A glutamate juts from one helix of our target, a DUF4404 family protein from Chloroflexota, with leucines close by and a histidine and a glutamine on the neighbouring helix. The binder facing this site is an antibody Fv. All structures and changes in binding described here are computed predictions, not measurements.

Target: MDDKHLDSLLEKVHAELQSVDRVDDEERKLLLDLEQDIQDLLDRAGKTPSILERMQRAVERFEVKYPTLTKLLSEVSAVLSNAGI

Starting binder: VH: QVQLQESGPGLVKPSETLSLTCTVSGGGGLLAYWSWIRQPPGKGLEWIGYIDPREKTYYNPSLKSRVTISVDTAKNQFSLNLNSVTAADTAVYYCAREDSSLIRRVKVPLGMGVWGQGTPVTVSS VL: DIVMTQSPLSLPVTPGEPASMSCRSSQSLQVNEDNNSLDWYLQKPGQSPQLLIYLASTRASGVSDRFSGSGSGTNFTLKISRVEAEDVGVYYCMQDLNNLATFGPGTKVDIK

Predicted starting complex, target first:
């Protein structure tokens, strides 16, 4: 696994988060927690199982409304899972 | 396309509270910082403060004791309250949006890319 | 508090010629090896300010490549390669280090 590939995906996820508007309070909290997860992963500090769980919840919640975001989250999840967490 | 519009009374009496609202239209903004700036007649720009995505506020130290910035996400609005105004608070007041980005793995501000038209406020008896 | 200064405060220019102005900060604005938290804004007569440059040297979307920013640490320069009449206005630098923003006093650019 190439750290540059993961970092590129994380930067793309962050860019997609910048375009999000009109979400309810629970959705807002989930997406802001994901933004923190991106920072933690870039610092090599996050807890991968809990991050994967949040990413799965976000994919389920936003698959229709924000399909580009959820595609990128699925790609990040695959990279993290293949690396053996 | 993001647009910002300031609104509020154009005239405020000394010692009262100046209250302004910025209405946001257009997409995005989850990660944006929402700022207030003012410009007294014939003078330069003065940053008042901003509010971040988690509703934490940051204020100009010279104004901090008198200023409150808040957000109402349900109405797509953020607001400025400035207490105990004097003639020195006469200015055009602007709202602005600032985005951030990841650059070399660090979150950095990108500057205030979107500004409102400005609203003049006069403090006078 | 970070103090921002600009020079000159008044800059008469000739259309077609280059122009240059500087901004200084009382503390380093460096955020990492390559980036400084310094913006440039132009306020044309009767208009709201507009962002020209962020991170000291990156042009904002839609800004002419006649504008370039440079510098690091405490010393920054904005250059206009060929001045046009529409460039008239006041140019402000601004720092946003540590969530505390400060504008400089401005450089007023006028046609001679």
């Amino acid at each position: 696994m190439d750290d540059k590939h993961l970092d590129s995906l994380l930067e793309k996820v962050h860019a997609e988060l910048q375009s999000v508007d009109r979400v309810d309070d629970e959705e807002r909290k989930l997406l802001l927690d994901l933004e923190q997860d991106i920072q933690d992963l870039l610092d090599r500090a996050g807890k991968t199982p809990s991050i994967l769980e949040r990413m799965q919840r976000a994919v389920e919640r936003f698959e229709v409304k924000y399909p580009t975001l959820t595609k990128l989250l699925s790609e990040v999840s695959a990279v993290l899972s293949n690396a053996g967490i | 396309q993001v647009q910002l519009q300031e609104s509020g009374p154009g005239l405020v009496k000394p010692s009262e509270t100046l209250s302004l609202t910025c209405t946001v239209s257009g997409g995005g903004g989850l990660l944006a910082y929402w700022s207030w700036i003012r410009q007294p007649p014939g003078k330069g720009l003065e940053w008042i403060g901003y509010i971040d995505p988690r509703e934490k506020t940051y204020y100009n130290p010279s104004l901090k004791s008198r200023v409150t910035i808040s957000v109402d996400t349900a109405k797509n609005q953020f607001s400025l309250n400035l207490n105990s105004v004097t003639a020195a608070d006469t200015a055009v007041y602007y709202c602005a949006r600032e985005d951030s980005s990841l650059i070399r793995r660090v979150k950095v501000p990108l500057g205030m890319g979107v500004w409102g038209q400005g609203t003049p406020v006069t403090v006078s008896s | 508090d970070i103090v921002m200064t600009q020079s000159p405060l008044s800059l008469p220019v000739t259309p077609g010629e280059p122009a240059s102005m500087s901004c200084r900060s009382s503390q380093s604005l460096q955020v990492n090896e390559d980036n400084n938290s310094l913006d440039w804004y132009l306020q044309k007569p009767g208009q709201s300010p507009q962002l020209l440059i962020y991170l000291a040297s990156t042009r904002a979307s839609g800004v002419s490549d006649r504008f370039s920013g440079s510098g690091s640490g405490t010393n920054f320069t904005l250059k206009i390669s060929r001045v046009e009449a529409e460039d008239v206005g006041v140019y402000y630098c601004m720092q946003d280090l540590n969530n505390l923003a400060t504008f400089g006093p401005g450089t007023k650019v006028d046609i001679k």

HC and LC denote the binder's heavy and light chains, numbered sequentially rather than by an antibody scheme. Every replacement is in the HC, and each design builds on the best design so far.

We begin with L30Q+L102Q. HC Leu30, in CDR-H1, nestles among target Leu17, Val20, Arg28, Leu31 and Leu32, while HC Leu102, in CDR-H3, rests against target Glu11, His14 and Leu42. Predicted binding deteriorates sharply versus the start. No reliable bound structure emerges, plausibly because polar amides are poor substitutes for leucine on these largely greasy surfaces.

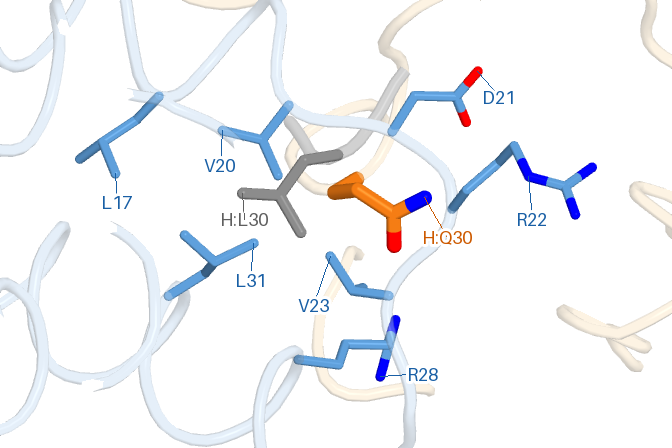
HC L30Q near target Leu17, Val20, Arg28 and Leu31, with the old side chain gray, the new one orange and target residues blue. Throughout, dashed lines are the polar contacts of just the one model drawn; a bond that most other predictions lack is treated as absent in the text.

L30I+K107H changes the same HC Leu30 along with HC Lys107, which forms a salt bridge to target Glu35. If this pair is introduced, binding is expected to weaken. HC Ile30 packs against only target Val20 and Leu31, HC His107 finds no lasting partner, and HC Leu102 slips off target Glu11. Both a less well filled pocket and the missing charge pair could contribute.

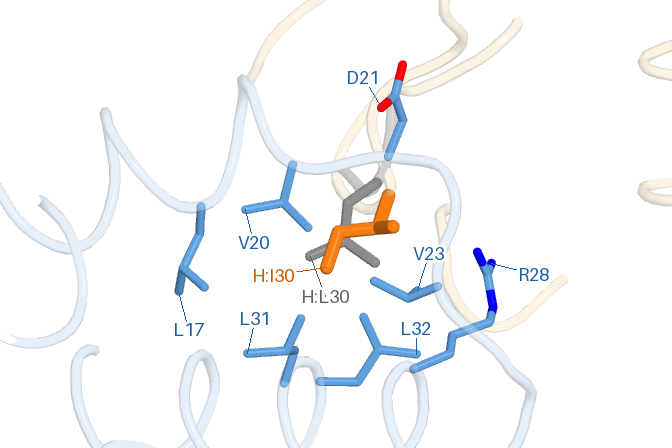
HC L30I near target Leu17, Val20, Leu31 and Leu32.

L30I+L31H combines that isoleucine with a replacement of HC Leu31, which lies against target His14, Leu17, Gln18 and Glu35. With the start as the baseline, the pair greatly lowers predicted affinity. The complex cannot be modelled with confidence, but reshaping adjacent leucines may spoil the loop's hydrophobic fit.

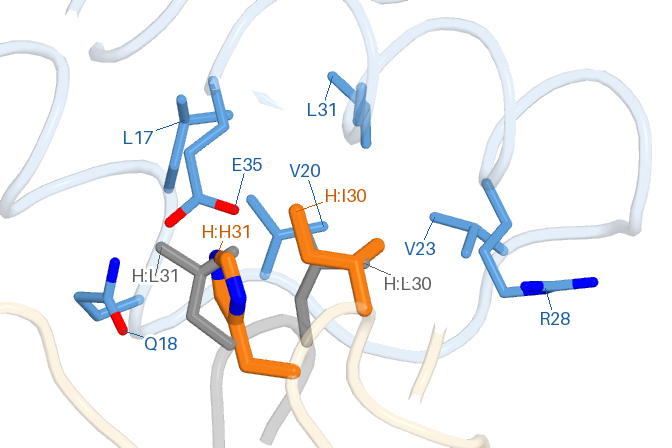
HC L30I+L31H near target Leu17, Gln18, Val20 and Glu35.

R54K+R105V replaces two arginines. HC Arg54, in CDR-H2, pairs with target Glu35, and HC Arg105 with target Asp7. Each also leans on a target leucine and hydrogen-bonds to its backbone: Leu32 and Leu42, respectively. The variant is predicted to be less able to bind than the start. HC Lys54 only grazes target Leu32 and Gln36, HC Val105 keeps just the Leu42 packing, and HC Leu31 loses target His14. Lost polar bonds are the likely cost, and positive charge alone does not preserve the Glu35 bridge.

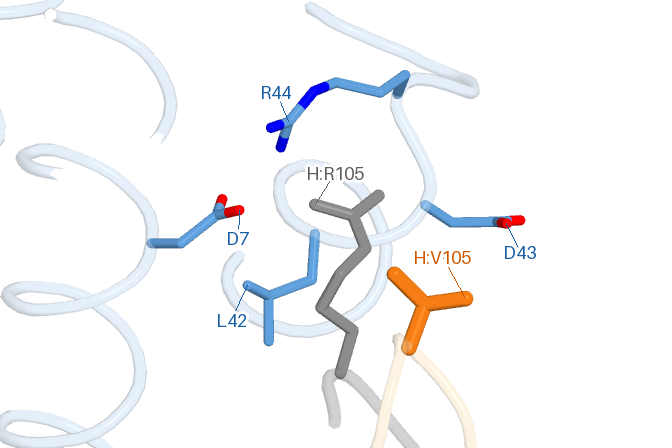
HC R105V near target Asp7, Leu42 and Arg44.

In G27K+L30F, HC Gly27, which brushes target Asp21, changes together with HC Leu30 in its leucine-lined pocket. Computed binding improves over the start, making this the best design so far. HC Phe30 keeps the leucine's packing partners and adds a backbone hydrogen bond to target Gln18, while HC Lys27 still only brushes Asp21. The larger ring may fill the pocket better, though neither replacement is tested alone.

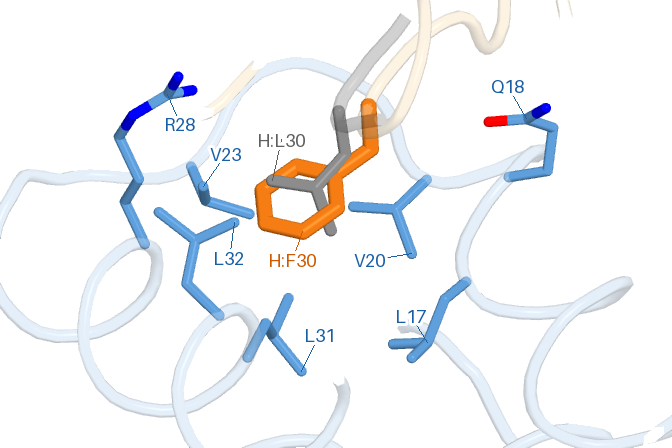
HC L30F among target Leu17, Gln18, Val20, Arg28, Leu31 and Leu32.

A32S adds a hydroxyl to HC Ala32, which hardly reaches target Gln18. If it is introduced, modelled binding stays about level with the best design so far, and alanine is retained. HC Ser32 and HC Asp99 now hydrogen-bond to Gln18, but the backbone of HC Ser100 lets go of it. The glutamine seems to be trading partners for little net gain.

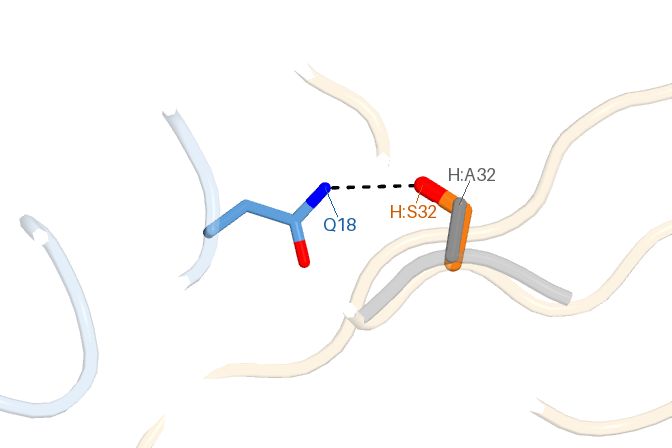
HC A32S beside target Gln18.

L102I moves a branch point in HC Leu102, the side chain against target Glu11, His14 and Leu42. Relative to the best design so far, it raises predicted affinity and is carried forward. Isoleucine touches the same residues, and nearby HC Ser100 gains a hydrogen bond to target His14. The new shape may settle the loop more snugly while keeping the contact hydrophobic.

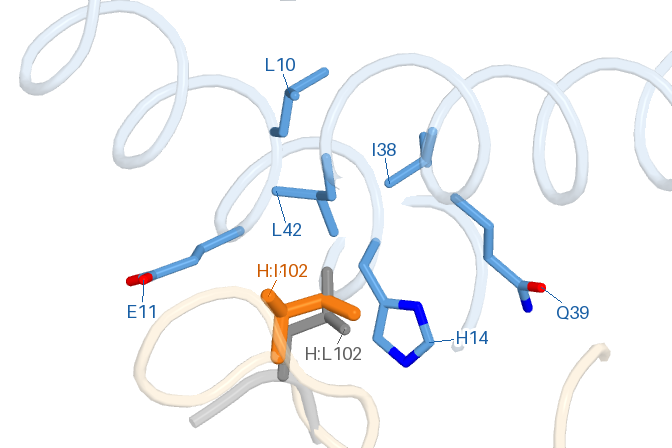
HC L102I near target Glu11, His14 and Leu42.

F30M+R54S replaces the pocket-filling ring of HC Phe30 and shortens HC Arg54, the partner of target Leu32 and Glu35. This variant is expected to be far less able to bind than the best design so far. HC Met30 reaches the same pocket residues but lacks the backbone bond to target Gln18, and HC Ser54 merely skims Leu32. A floppier pocket residue may compound the loss of the salt bridge.

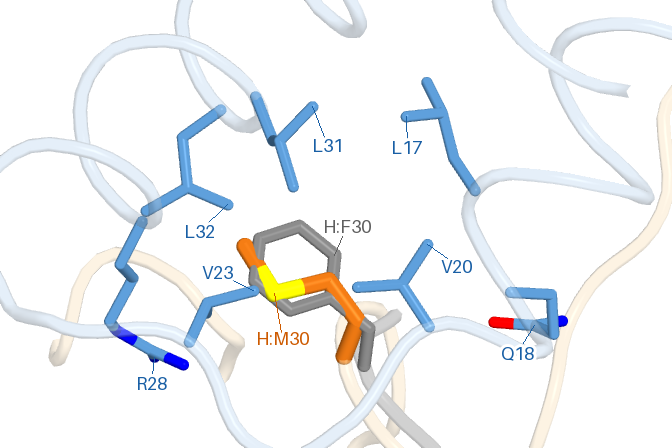
HC F30M among target Leu17, Gln18, Val20, Arg28 and Leu32.

G26M+S101T enlarges HC Gly26 and HC Ser101, which make glancing contact with target Asp21 and His14, respectively. Predicted binding holds steady versus the best design so far, and the pair is not kept. HC Met26 has no stable contact and HC Thr101 remains at the edge of His14, so the added atoms apparently find little to do.

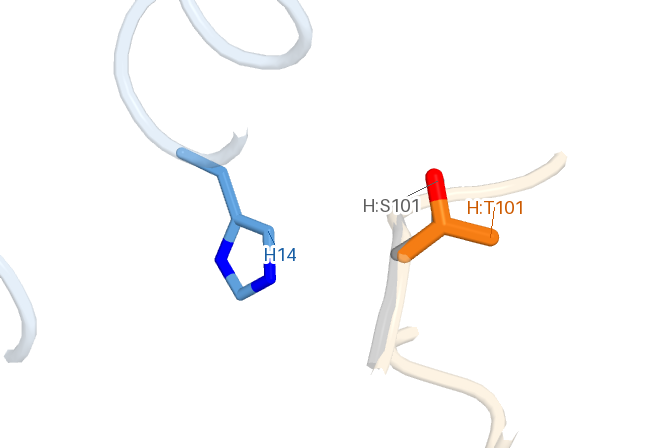
HC S101T beside target His14.

D99G+R105V removes the side chain of HC Asp99, which rests on target Gln18, and replaces HC Arg105, which holds target Asp7 and Leu42. If both enter the best design so far, binding is predicted to weaken greatly. There is no trustworthy bound arrangement to inspect. Valine cannot form the Asp7 salt bridge, and glycine may also loosen CDR-H3.

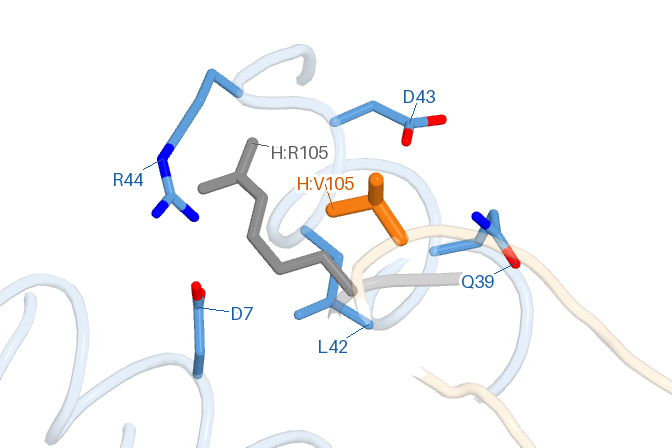
HC R105V near target Asp7, Gln39, Leu42 and Arg44.

P53I+S100G alters residues that bond through their backbones: HC Pro53 to target Arg28, and HC Ser100 to target His14 and Gln18. The serine's hydroxyl also engages His14. Against the best design so far, the pair lowers computed affinity by a wide margin. The binder's placement becomes uncertain, perhaps because losing proline and gaining glycine both make loops more flexible.

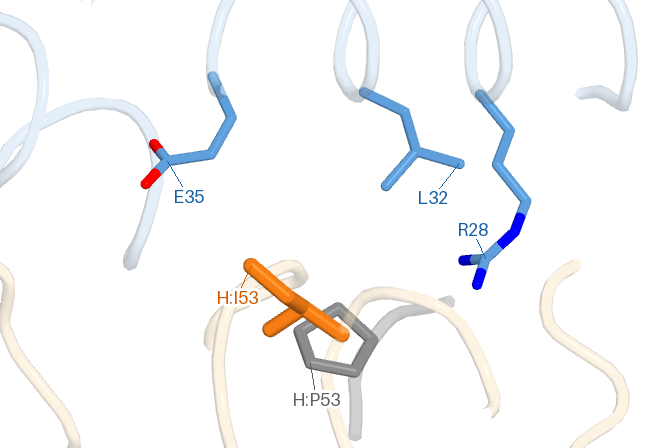
HC P53I near target Arg28, Leu32 and Glu35.

F30R+R105K puts a charge at HC Phe30, in the pocket, and swaps the cation at HC Arg105, beside target Asp7 and Leu42. The variant is predicted to be much less able to bind than the best design so far. No dependable complex results. Burying arginine among leucines and next to target Arg28 is probably costly, and lysine may not reproduce the bonds of HC Arg105.

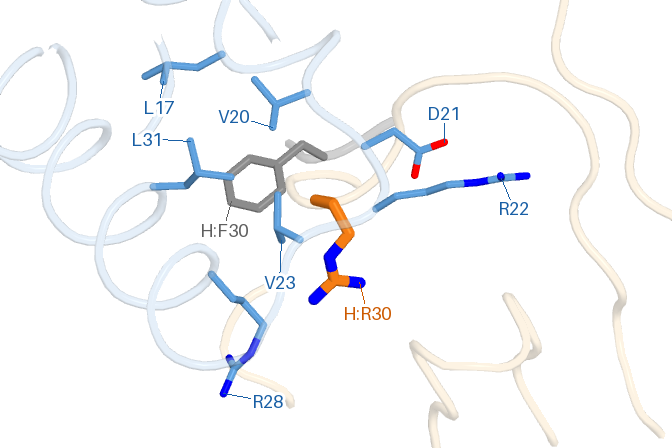
HC F30R near target Leu17, Val20, Arg28 and Leu31.

R54Q changes only HC Arg54, with its salt bridge to target Glu35 and its hold on target Leu32. Modelled binding deteriorates versus the best design so far. Glutamine still lies against Leu32 but loses both the bond to its backbone and the salt bridge. Together with the lysine and serine variants, this suggests that the position needs arginine's reach and its charged, hydrogen-bonding tip.

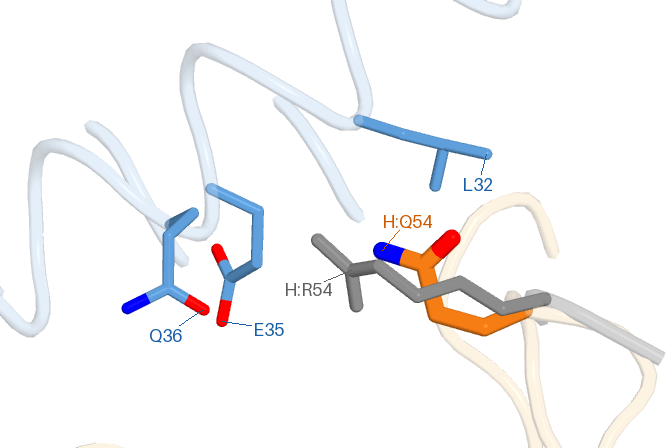
HC R54Q near target Leu32, Glu35 and Gln36.

G28K+S100V replaces HC Gly28, which skims the target from Gln18 to Asp21, and HC Ser100, which bonds to target His14 and Gln18. Taking the best design so far as the baseline, it lowers predicted affinity. HC Lys28 only grazes Asp21, and HC Val100 keeps the backbone bond to Gln18 but none to His14. HC Gly29 and Asp99 lose their Gln18 contacts, although HC Phe30 gains packing there. The missing hydroxyl, a disturbed CDR-H1 backbone or both may be responsible.

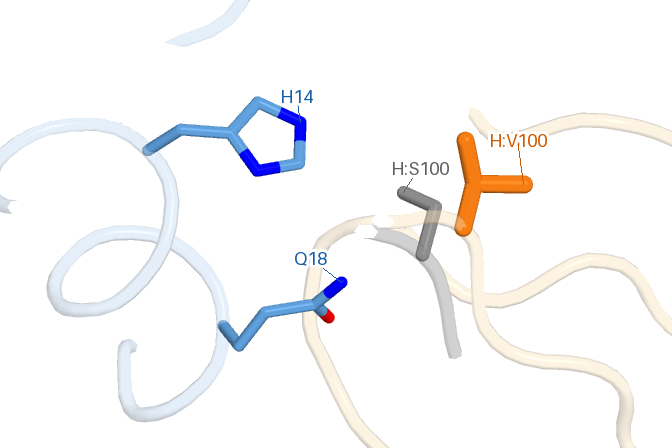
HC S100V beside target His14 and Gln18.

K56R exchanges one positive residue for another at HC Lys56, which has no persistent contact with the target. If it is introduced into the best design so far, binding is expected to stay about the same, and lysine remains. Arginine finds no partner either, presumably because the position is too far from the target.

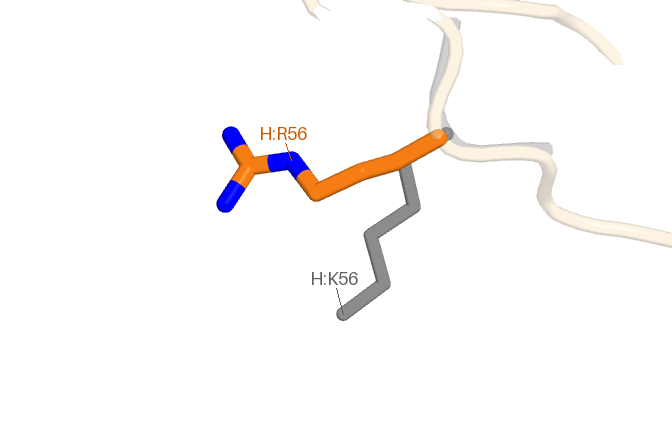
HC K56R, with no target residue close enough to be drawn.

S100T+S101A adds a methyl to HC Ser100, the partner of target His14 and Gln18, and removes the hydroxyl of HC Ser101, at the fringe of His14. The variant is predicted to be better able to bind than the best design so far, and it is kept. HC Thr100 preserves the serine's bonds, HC Ala101 stays peripheral, and the backbones of HC Leu31 and Ala32 gain hydrogen bonds to Gln18. Threonine may steady the loop while retaining the hydroxyl that valine and glycine lack, but its effect cannot be separated from the alanine's.

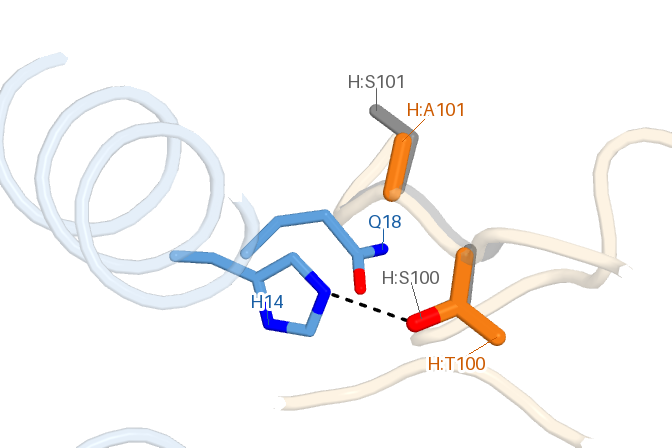
HC S100T+S101A beside target His14 and Gln18.

The best design overall carries HC G27K+L30F+S100T+S101A+L102I, with the LC unchanged. It is predicted to bind far better than the start, through a confidently modelled interface.

Final binder: VH: QVQLQESGPGLVKPSETLSLTCTVSGKGGFLAYWSWIRQPPGKGLEWIGYIDPREKTYYNPSLKSRVTISVDTAKNQFSLNLNSVTAADTAVYYCAREDTAIIRRVKVPLGMGVWGQGTPVTVSS VL: DIVMTQSPLSLPVTPGEPASMSCRSSQSLQVNEDNNSLDWYLQKPGQSPQLLIYLASTRASGVSDRFSGSGSGTNFTLKISRVEAEDVGVYYCMQDLNNLATFGPGTKVDIK

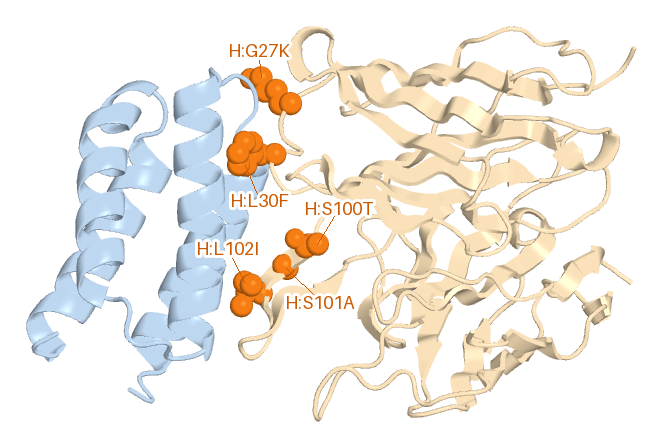
The final complex, with the target pale blue, the binder pale orange and side chains that differ from the start as orange spheres.

So what does this target want? The predictions favor hydrophobic anchors: phenylalanine at HC 30 for the pocket of target Leu17, Val20, Arg28, Leu31 and Leu32, leucine next door at HC 31, and isoleucine at HC 102 against target Glu11, His14 and Leu42. They favor long positive side chains around these, with HC Arg54 and Lys107 meeting target Glu35 and HC Arg105 meeting target Asp7. Target His14 appears best served by a small hydroxyl-bearing residue at HC 100, and target Gln18 by backbone hydrogen bonds from CDR-H1 and CDR-H3.

The predictions argue against polar or charged anchors, against giving up the salt bridges, and more tentatively against disturbing HC Gly28, Pro53 or Asp99. Most of this evidence comes from paired replacements, with HC Arg54 and Ile102 supported most directly. Extra bulk at peripheral positions such as HC 26, 56 and 101 brings no predicted benefit.